# Design review: a minibinder against the ribonuclease P protein component

The starting design was a 64-residue minibinder that lay against the ribonuclease P protein component from Rhodospirillaceae, mainly through its first helix and its C-terminal tail. All structures and binding effects here were computed, not measured.

Target sequence: MSAPQSQDVPAAGLDRRPVVRLKRRGDFLRVAGARTKWVTPGFILQAAPNPATRGAPANADAATLPAPRLGFTVSRKVGKAVIRNRARRRLRAAADEVFPTVARPGWDYVLIGRRDTKDLDFARLLADMHTALDRLASGGGRGGRGGGGRRHGTRRPSS

Starting binder: DIIYGIILTVLYVYDLDFDENNFRLLEVFQISENGYRVLYQYKEDGVYYDKEIYFDLDDFEYDQ

In silico complex, binder last:
Amino acid sequence: MSAPQSQDVPAAGLDRRPVVRLKRRGDFLRVAGARTKWVTPGFILQAAPNPATRGAPANADAATLPAPRLGFTVSRKVGKAVIRNRARRRLRAAADEVFPTVARPGWDYVLIGRRDTKDLDFARLLADMHTALDRLASGGGRGGRGGGGRRHGTRRPSS
Amino acid sequence: DIIYGIILTVLYVYDLDFDENNFRLLEVFQISENGYRVLYQYKEDGVYYDKEIYFDLDDFEYDQ
Repeated sequence: MSAPQSQDVPAAGLDRRPVVRLKRRGDFLRVAGARTKWVTPGFILQAAPNPATRGAPANADAATLPAPRLGFTVSRKVGKAVIRNRARRRLRAAADEVFPTVARPGWDYVLIGRRDTKDLDFARLLADMHTALDRLASGGGRGGRGGGGRRHGTRRPSS
Repeated sequence: DIIYGIILTVLYVYDLDFDENNFRLLEVFQISENGYRVLYQYKEDGVYYDKEIYFDLDDFEYDQ
């Protein structure tokens, strides 16, 4: 009798932060309206605070903040369905690798496909995604104009 | 304004060379429940040119 244990085992003991899916059009629109973003050839990354953190103290423990949420969108203007599905799959694959270790609790994110998402080199997609998250974190979540240094892009949760 | 951020998103999706620092919004017309016509100016070589785009929020596939 096989145990149903496999679904209960967490991913290997690295930083495994759950990342919740953002699904509602209203949340996508709210995040876009915050105008906090980083643009790369392979995607746009947008970010905004999760509304559930409204009124939370600035020193709130990261463990008490809601999990980061991530939505994906690809416009029909990017191409036909097969192209859009490929772009979405590639963004999801890159995000699954990057977001669990880098995305901030208490934040909502949207990844938006562009014309080149379907065929940009995947290693470039990954590197750009790391850079985008670092830039949004170090810029306080509001610079889209090419932040500079990135050494303290990710804040320690206890700060 | 939420619509302003959405317009920038659309323009970055359409044009890999788009730079929002060259963009000036002129007017937005809602032409259907989710459809929009946007008049704007865009600066090229120091000169602003009038431009327009159309988009529909239903063209965006989210959670997919």

On the binder's helix, Ile2 and Ile6 met target Leu29, Thr9 hydrogen-bonded to target Gln46, and Tyr12 rested on the target's strands. In the tail, binder Asp59, Glu61 and Asp63 paired backbone to backbone with target Arg76, Val74 and Phe72. Salt bridges joined binder Asp58 to target Arg25, and binder Glu61 to target Arg84 and Arg88.

## The helix face and the tail's aromatic residues

The first step, Tyr12Ser, replaced a ring that lay against target Lys37, Val39 and Ile44. The predicted verdict on this variant was detrimental. Serine kept the backbone hydrogen bond to target Arg114 but lost the packing, probably because it was too short to cover that largely nonpolar patch.

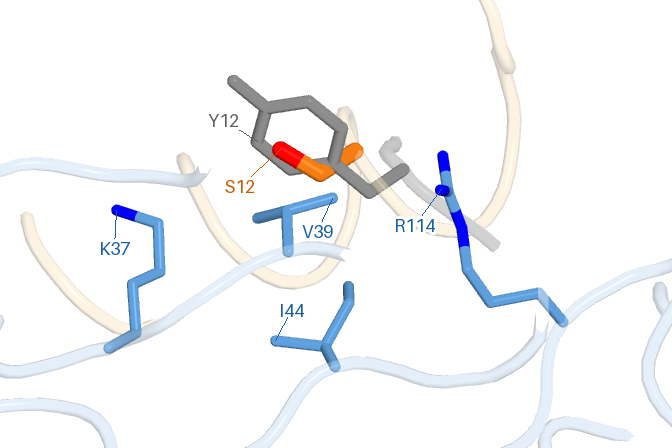
Tyr12Ser beside target Lys37, Val39, Ile44 and Arg114, with the old side chain gray, the new one orange and target residues blue. In every panel, a dashed line is a polar contact in that particular model; the text follows the consensus of the predictions, so the two can differ.

Ile2Glu/Tyr62Phe changed an isoleucine touching target Leu29 and Gly33 and a tyrosine touching target Arg25 and Thr73. In the model, the mutant looked like a wash, and it was not kept. Binder Glu2 lost the Leu29 contact, while binder Phe62 added one with target Phe28. The two effects may have been small, or may have cancelled.

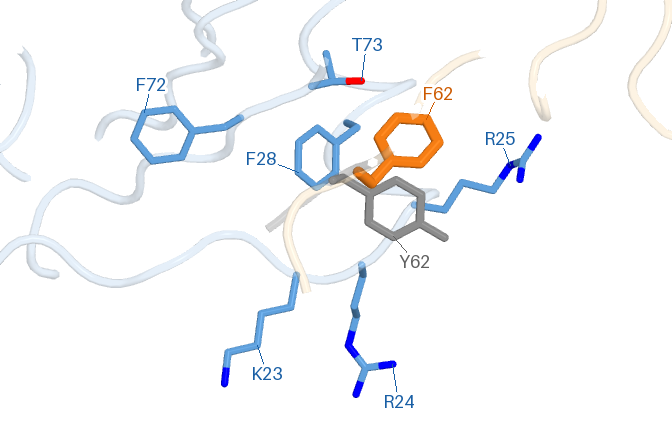
Tyr62Phe among target Arg25, Phe28 and Thr73.

Phe60Leu removed a tail ring that rested on target Ser75. This form was predicted to grip the target less tightly. Leucine reached both Ser75 and Thr73 of the target, but binder Glu61 lost its backbone hydrogen bond to Thr73, suggesting that the ring helped hold the neighboring backbone in place.

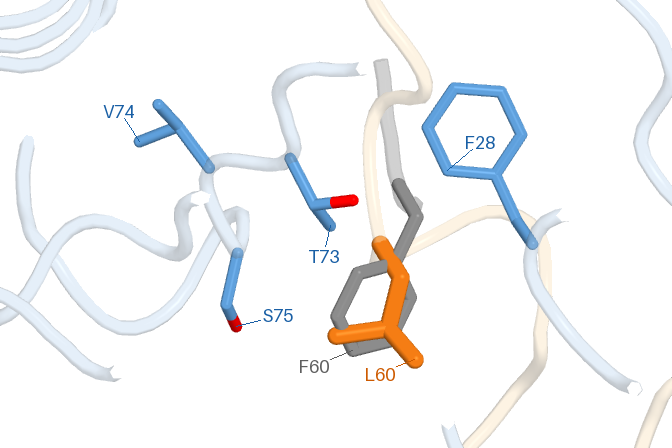
Phe60Leu with target Phe28, Thr73, Val74 and Ser75.

Asp15Ile/Phe60Tyr added a hydroxyl to that ring and replaced a loop aspartate that only grazed target Arg114. Relative to the running best, still the starting design, computed binding deteriorated. Both new residues made much the same contacts as the old, although binder Asp63 lost its backbone hydrogen bond to target Arg21. The contacts did not single out either substitution.

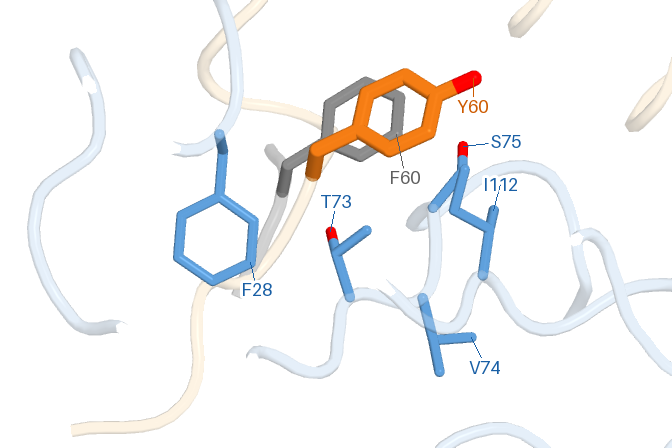
Phe60Tyr near target Thr73, Ser75 and Ile112.

## The helix and its adjoining loop

Ile2Arg/Glu27Lys replaced the isoleucine on target Leu29 and Gly33, along with a strand glutamate that had no lasting target contact. As a result, predicted affinity increased, and the variant became the running best. The binder shifted, and its Arg2 reached target Arg30 while keeping both earlier contacts. Arginine's long chain may have helped, but neither substitution was tested alone.

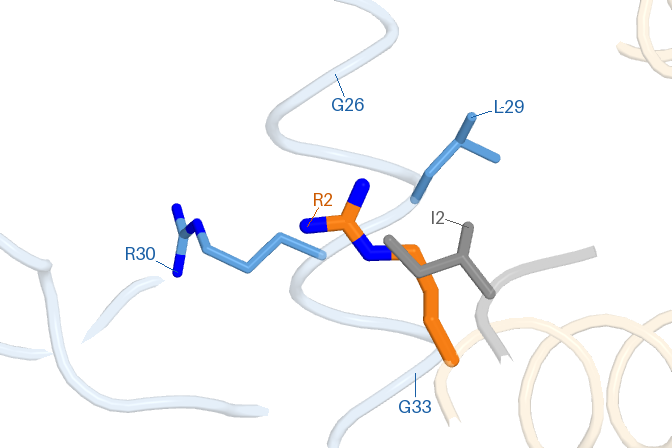
Ile2Arg beside target Gly26, Leu29, Arg30 and Gly33.

Gly5Asp/Glu44Arg changed a helix glycine lying close to target Ala32, Gly33 and Arg35, and a strand glutamate that brushed target His152 and Arg155. The computed verdict was strongly detrimental. Binder Asp5 pressed against Gly33 and Arg35, the pose moved, and binder Tyr4 came away from Arg35. Binder Arg44 found no stable partner. Possibly the helix sat too close to the target to accommodate a side chain at position 5.

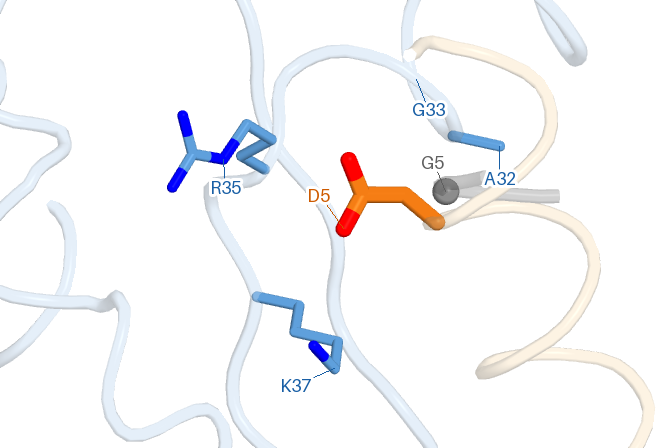
Gly5Asp facing target Ala32, Gly33, Arg35 and Lys37.

Leu16Gln put an amide in place of a loop leucine that leaned on target Arg114 and Arg115. The mutant looked like an improvement in the model and was carried forward. In a shifted pose, binder Gln16 hydrogen-bonded to target Asp116 and the backbone of target Pro41, and made a backbone hydrogen bond with Arg114. An amide can both donate and accept hydrogen bonds, which probably suited this polar loop.

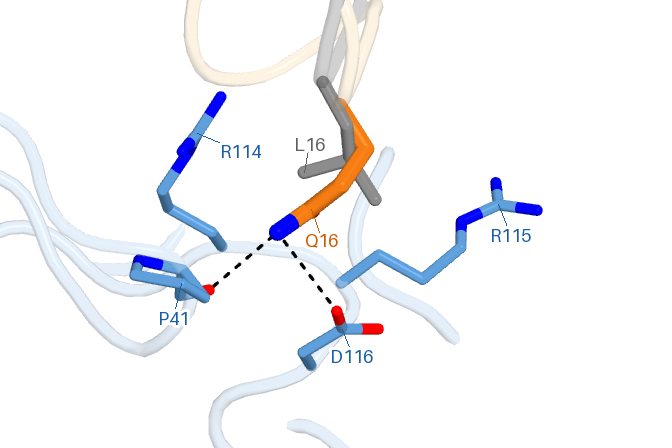
Leu16Gln with target Pro41, Arg114, Arg115 and Asp116.

## The acidic stretch of the tail

Asp58Gly/Tyr62Trp replaced the aspartate bridged to target Arg25 and the tyrosine that by now touched target Arg25, Phe28 and Thr73. This form was expected to hold the target less tightly. The salt bridge disappeared, and the tryptophan no longer touched Thr73. Either loss, or the flexibility that glycine brings, could have been responsible.

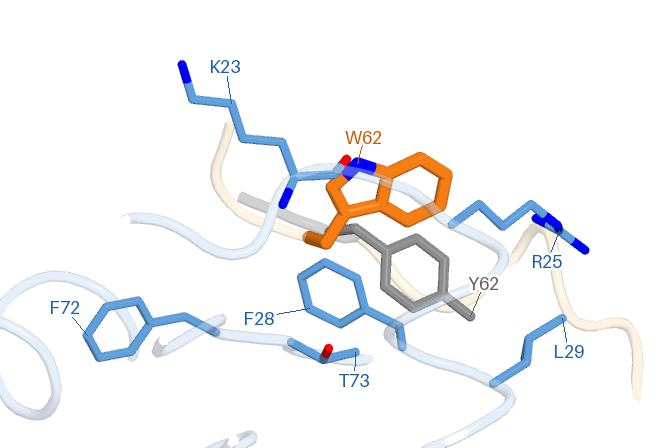
Tyr62Trp among target Arg25, Phe28, Leu29 and Thr73.

Ile53Val/Asp63Gly trimmed a strand residue with no regular target contact and removed an aspartate that touched target Arg88 and paired with the backbone of target Phe72. Predicted binding improved over the running best, and both substitutions were kept. Binder Gly63 only skimmed the target, binder Val53 still had no partner, and binder Glu61 lost a salt bridge with target Arg76. These contacts did not explain the gain.

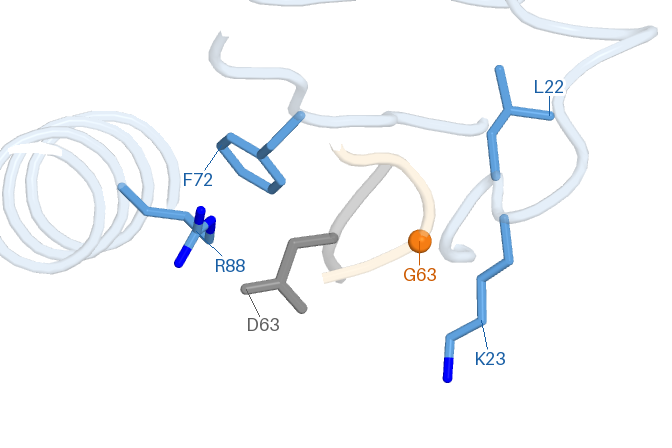
Asp63Gly near target Leu22, Lys23, Phe72 and Arg88.

Leu57Lys/Asp59Thr changed a leucine resting on target Leu29 and the aspartate paired with the backbone of target Arg76. Computed affinity fell sharply as a result. The variant could not be placed reliably on the target, so its contacts were unknown. Putting a charge into a nonpolar contact on a basic surface was one plausible cause.

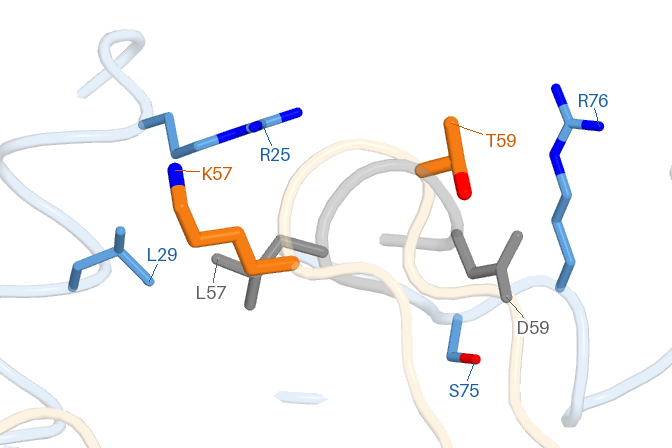
Leu57Lys/Asp59Thr laid onto the earlier design's pose, with target Arg25, Leu29, Ser75 and Arg76.

## Helix and loop contacts together with the tail

Gly5Trp/Phe60Ser enlarged the glycine near target Gly33 and Arg35 and removed the ring on target Ser75. The variant was predicted to be severely detrimental. Binder Trp5 met Gly33 and Arg35, but binder Arg2, Tyr4 and Ile6 lost target Arg30, Arg35 and Leu29, respectively. Binder Ser60 scarcely reached the target. The pair may have pried the helix away while also loosening the tail.

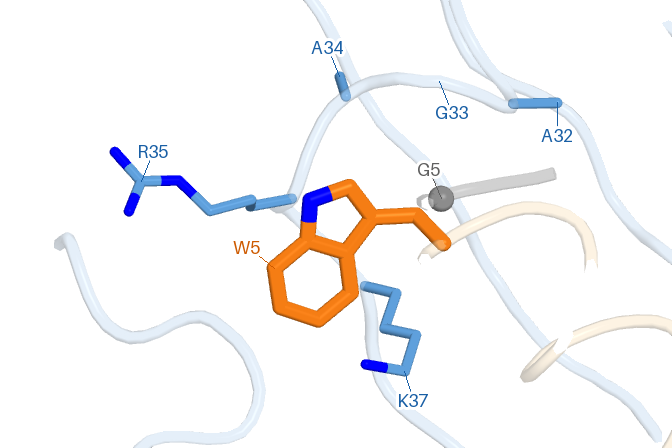
Gly5Trp facing target Ala32, Gly33, Ala34 and Arg35.

Gln16Ala/Gln64Met replaced the amide bonded to target Pro41, Arg115 and Asp116, and the terminal glutamine, which made backbone hydrogen bonds with target Arg21 and Arg92. As modelled, the mutant looked like a step backward. Binder Met64 kept those backbone bonds and added contact with target Arg88, whereas binder Ala16 merely brushed target Arg114. The lost network at position 16 was the likelier cause.

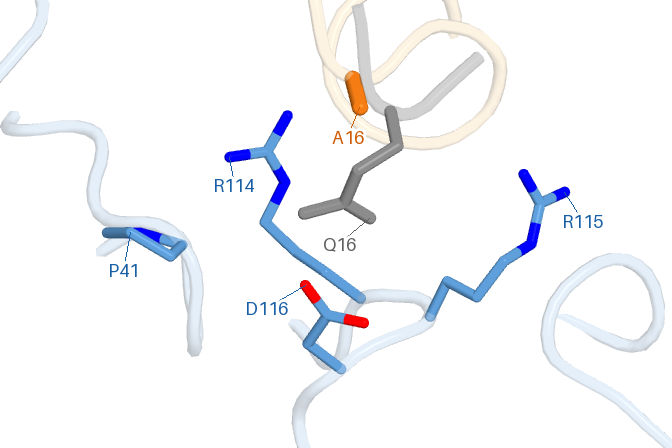
Gln16Ala with target Pro41, Arg114, Arg115 and Asp116.

Arg2Gln/Leu57Tyr changed the arginine on target Arg30 and Gly33 and the leucine on target Leu29. This form was predicted to grip about as tightly, so the running best stood. Binder Gln2 traded Arg30 for Leu29. Binder Tyr57 kept Leu29 and reached target Arg25, which lost its hydrogen bond to binder Asn34. Both positions seemed to tolerate other side chains that still packed.

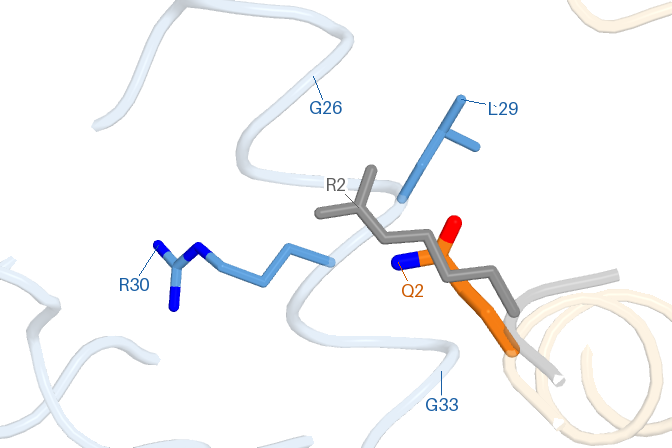
Arg2Gln beside target Gly26, Leu29, Arg30 and Gly33.

Gln16Asp/Gln64Glu made acids of the glutamines bonded to the target's Arg114–Asp116 loop and to target Arg21 and Arg92. Relative to the running best, modelled binding deteriorated. Binder Asp16 formed a salt bridge with target Arg115 but lost the amide's network, and binder Glu64 kept only the Arg92 bond. Aspartate, shorter and unable to donate a side-chain hydrogen bond, was probably a poor partner for target Asp116.

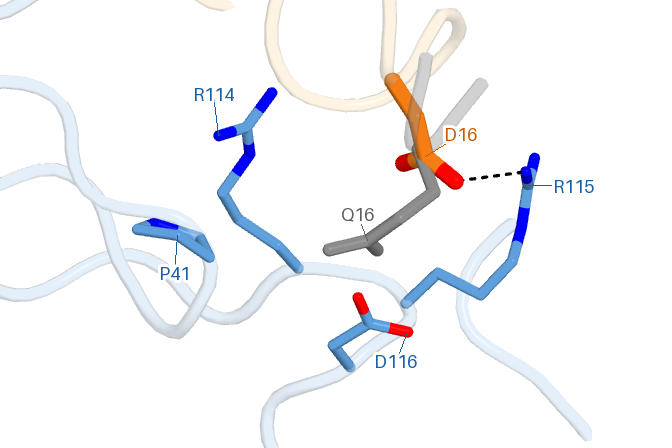
Gln16Asp with target Pro41, Arg114, Arg115 and Asp116.

## The tail backbone and the chain termini

Phe60Ile put a beta-branched side chain in place of the ring on target Ser75. As a result, predicted affinity decreased greatly. Isoleucine touched target Thr73 instead, and binder Glu61 lost its backbone hydrogen bond to Thr73, as it had with leucine. A flat ring apparently fitted best, and branching next to the backbone may have added strain.

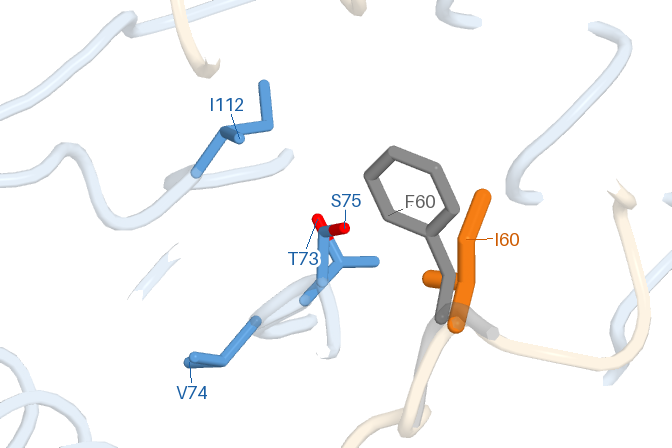
Phe60Ile near target Thr73, Val74, Ser75 and Ile112.

Gln64Asp changed only the terminal residue, held by backbone hydrogen bonds to target Arg21 and Arg92. The computed verdict was unfavorable. Binder Asp64 exchanged those bonds for salt bridges with target Lys23 and Arg92, and binder Gly63 paired with the backbone of target Phe72. The new charge pairs apparently did not repay the loss of the original anchoring.

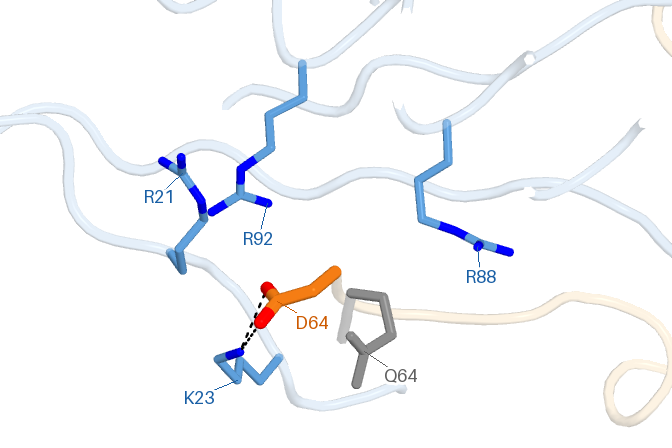
Gln64Asp among target Arg21, Lys23, Arg88 and Arg92.

Asp59Leu replaced the aspartate whose backbone paired with target Arg76. The prediction made this mutant look like a setback. Leucine kept that pairing and lay against Arg76, but binder Glu61 lost its backbone pairing with target Val74. The tail's alignment, or its negative charge here, may have mattered more than the added packing.

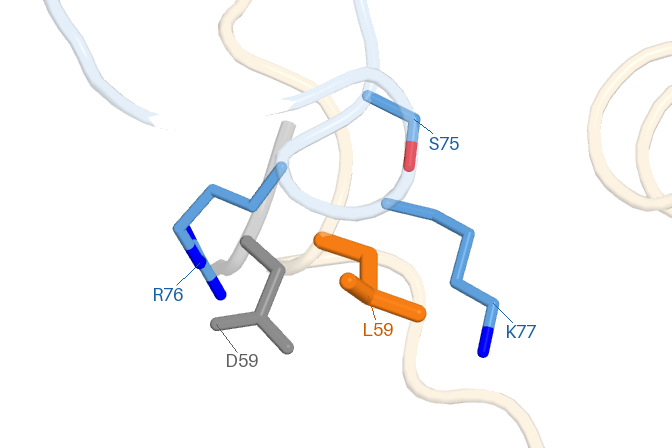
Asp59Leu beside target Ser75, Arg76 and Lys77.

Arg2Asp/Gln64Glu replaced the arginine touching target Arg30 and Gly33 and the glutamine bonded to target Arg21 and Arg92. This form was predicted to grip less tightly. Binder Asp2 retained only Gly33, and binder Glu64 held no lasting contact. Losses at both ends probably outweighed any general attraction between the acids and the basic target.

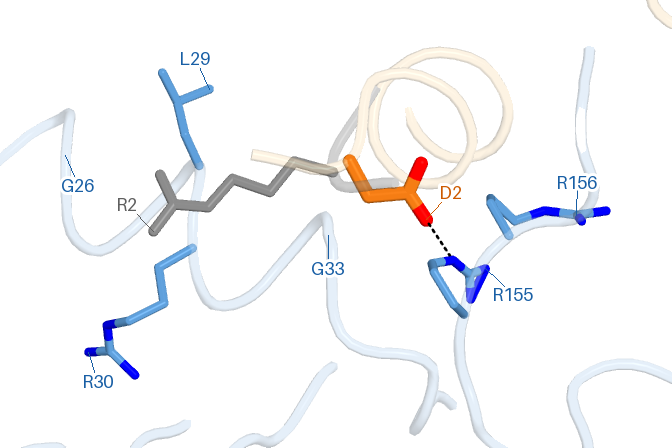
Arg2Asp near target Leu29, Arg30, Gly33, Arg155 and Arg156.

## The whole interface

The best design carried Ile2Arg/Leu16Gln/Glu27Lys/Ile53Val/Asp63Gly. It was predicted to bind far better than the starting design, and its interface was modelled with confidence.

Best binder: DRIYGIILTVLYVYDQDFDENNFRLLKVFQISENGYRVLYQYKEDGVYYDKEVYFDLDDFEYGQ

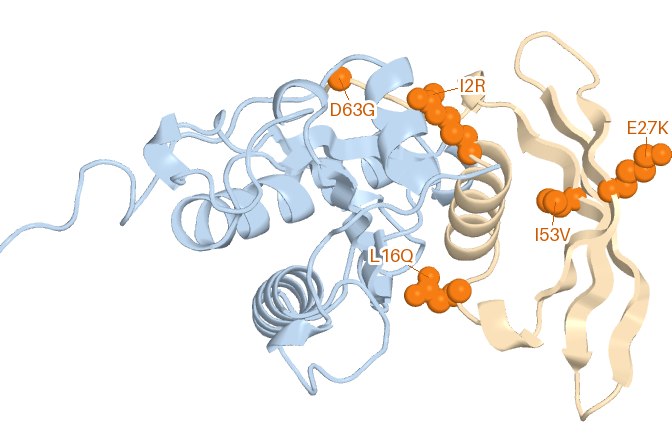
The whole final complex, with the target pale blue, the binder pale orange and side chains that differ from the start as orange spheres.

The predictions favored a close-lying helix, with Tyr12 covering target Lys37, Val39 and Ile44, followed by a neutral amide at position 16 bonded to target Pro41 and Arg114–Asp116. Gln16 was the only gain traced to a single substitution. Glycine looked safest at binder position 5, although both replacements came with another change. Binder positions 2 and 57 appeared more tolerant, accepting arginine or glutamine and leucine or tyrosine, respectively, while the variant with Lys57 and Thr59 fared very poorly.

In the tail, the predictions favored phenylalanine at position 60 against target Ser75, flanked by Asp59 and Glu61 in backbone pairing with target Arg76 and Val74. The best binder also kept Asp58 and Tyr62 against target Arg25, and Gln64 at target Arg21 and Arg92. The predictions disfavored shrinking Tyr12, replacing Phe60 and disturbing the backbone bonds of Glu61. They also gave no support to adding acids simply because the target is basic: variants with acids at binder positions 16 or 64 fared worse even when new salt bridges formed.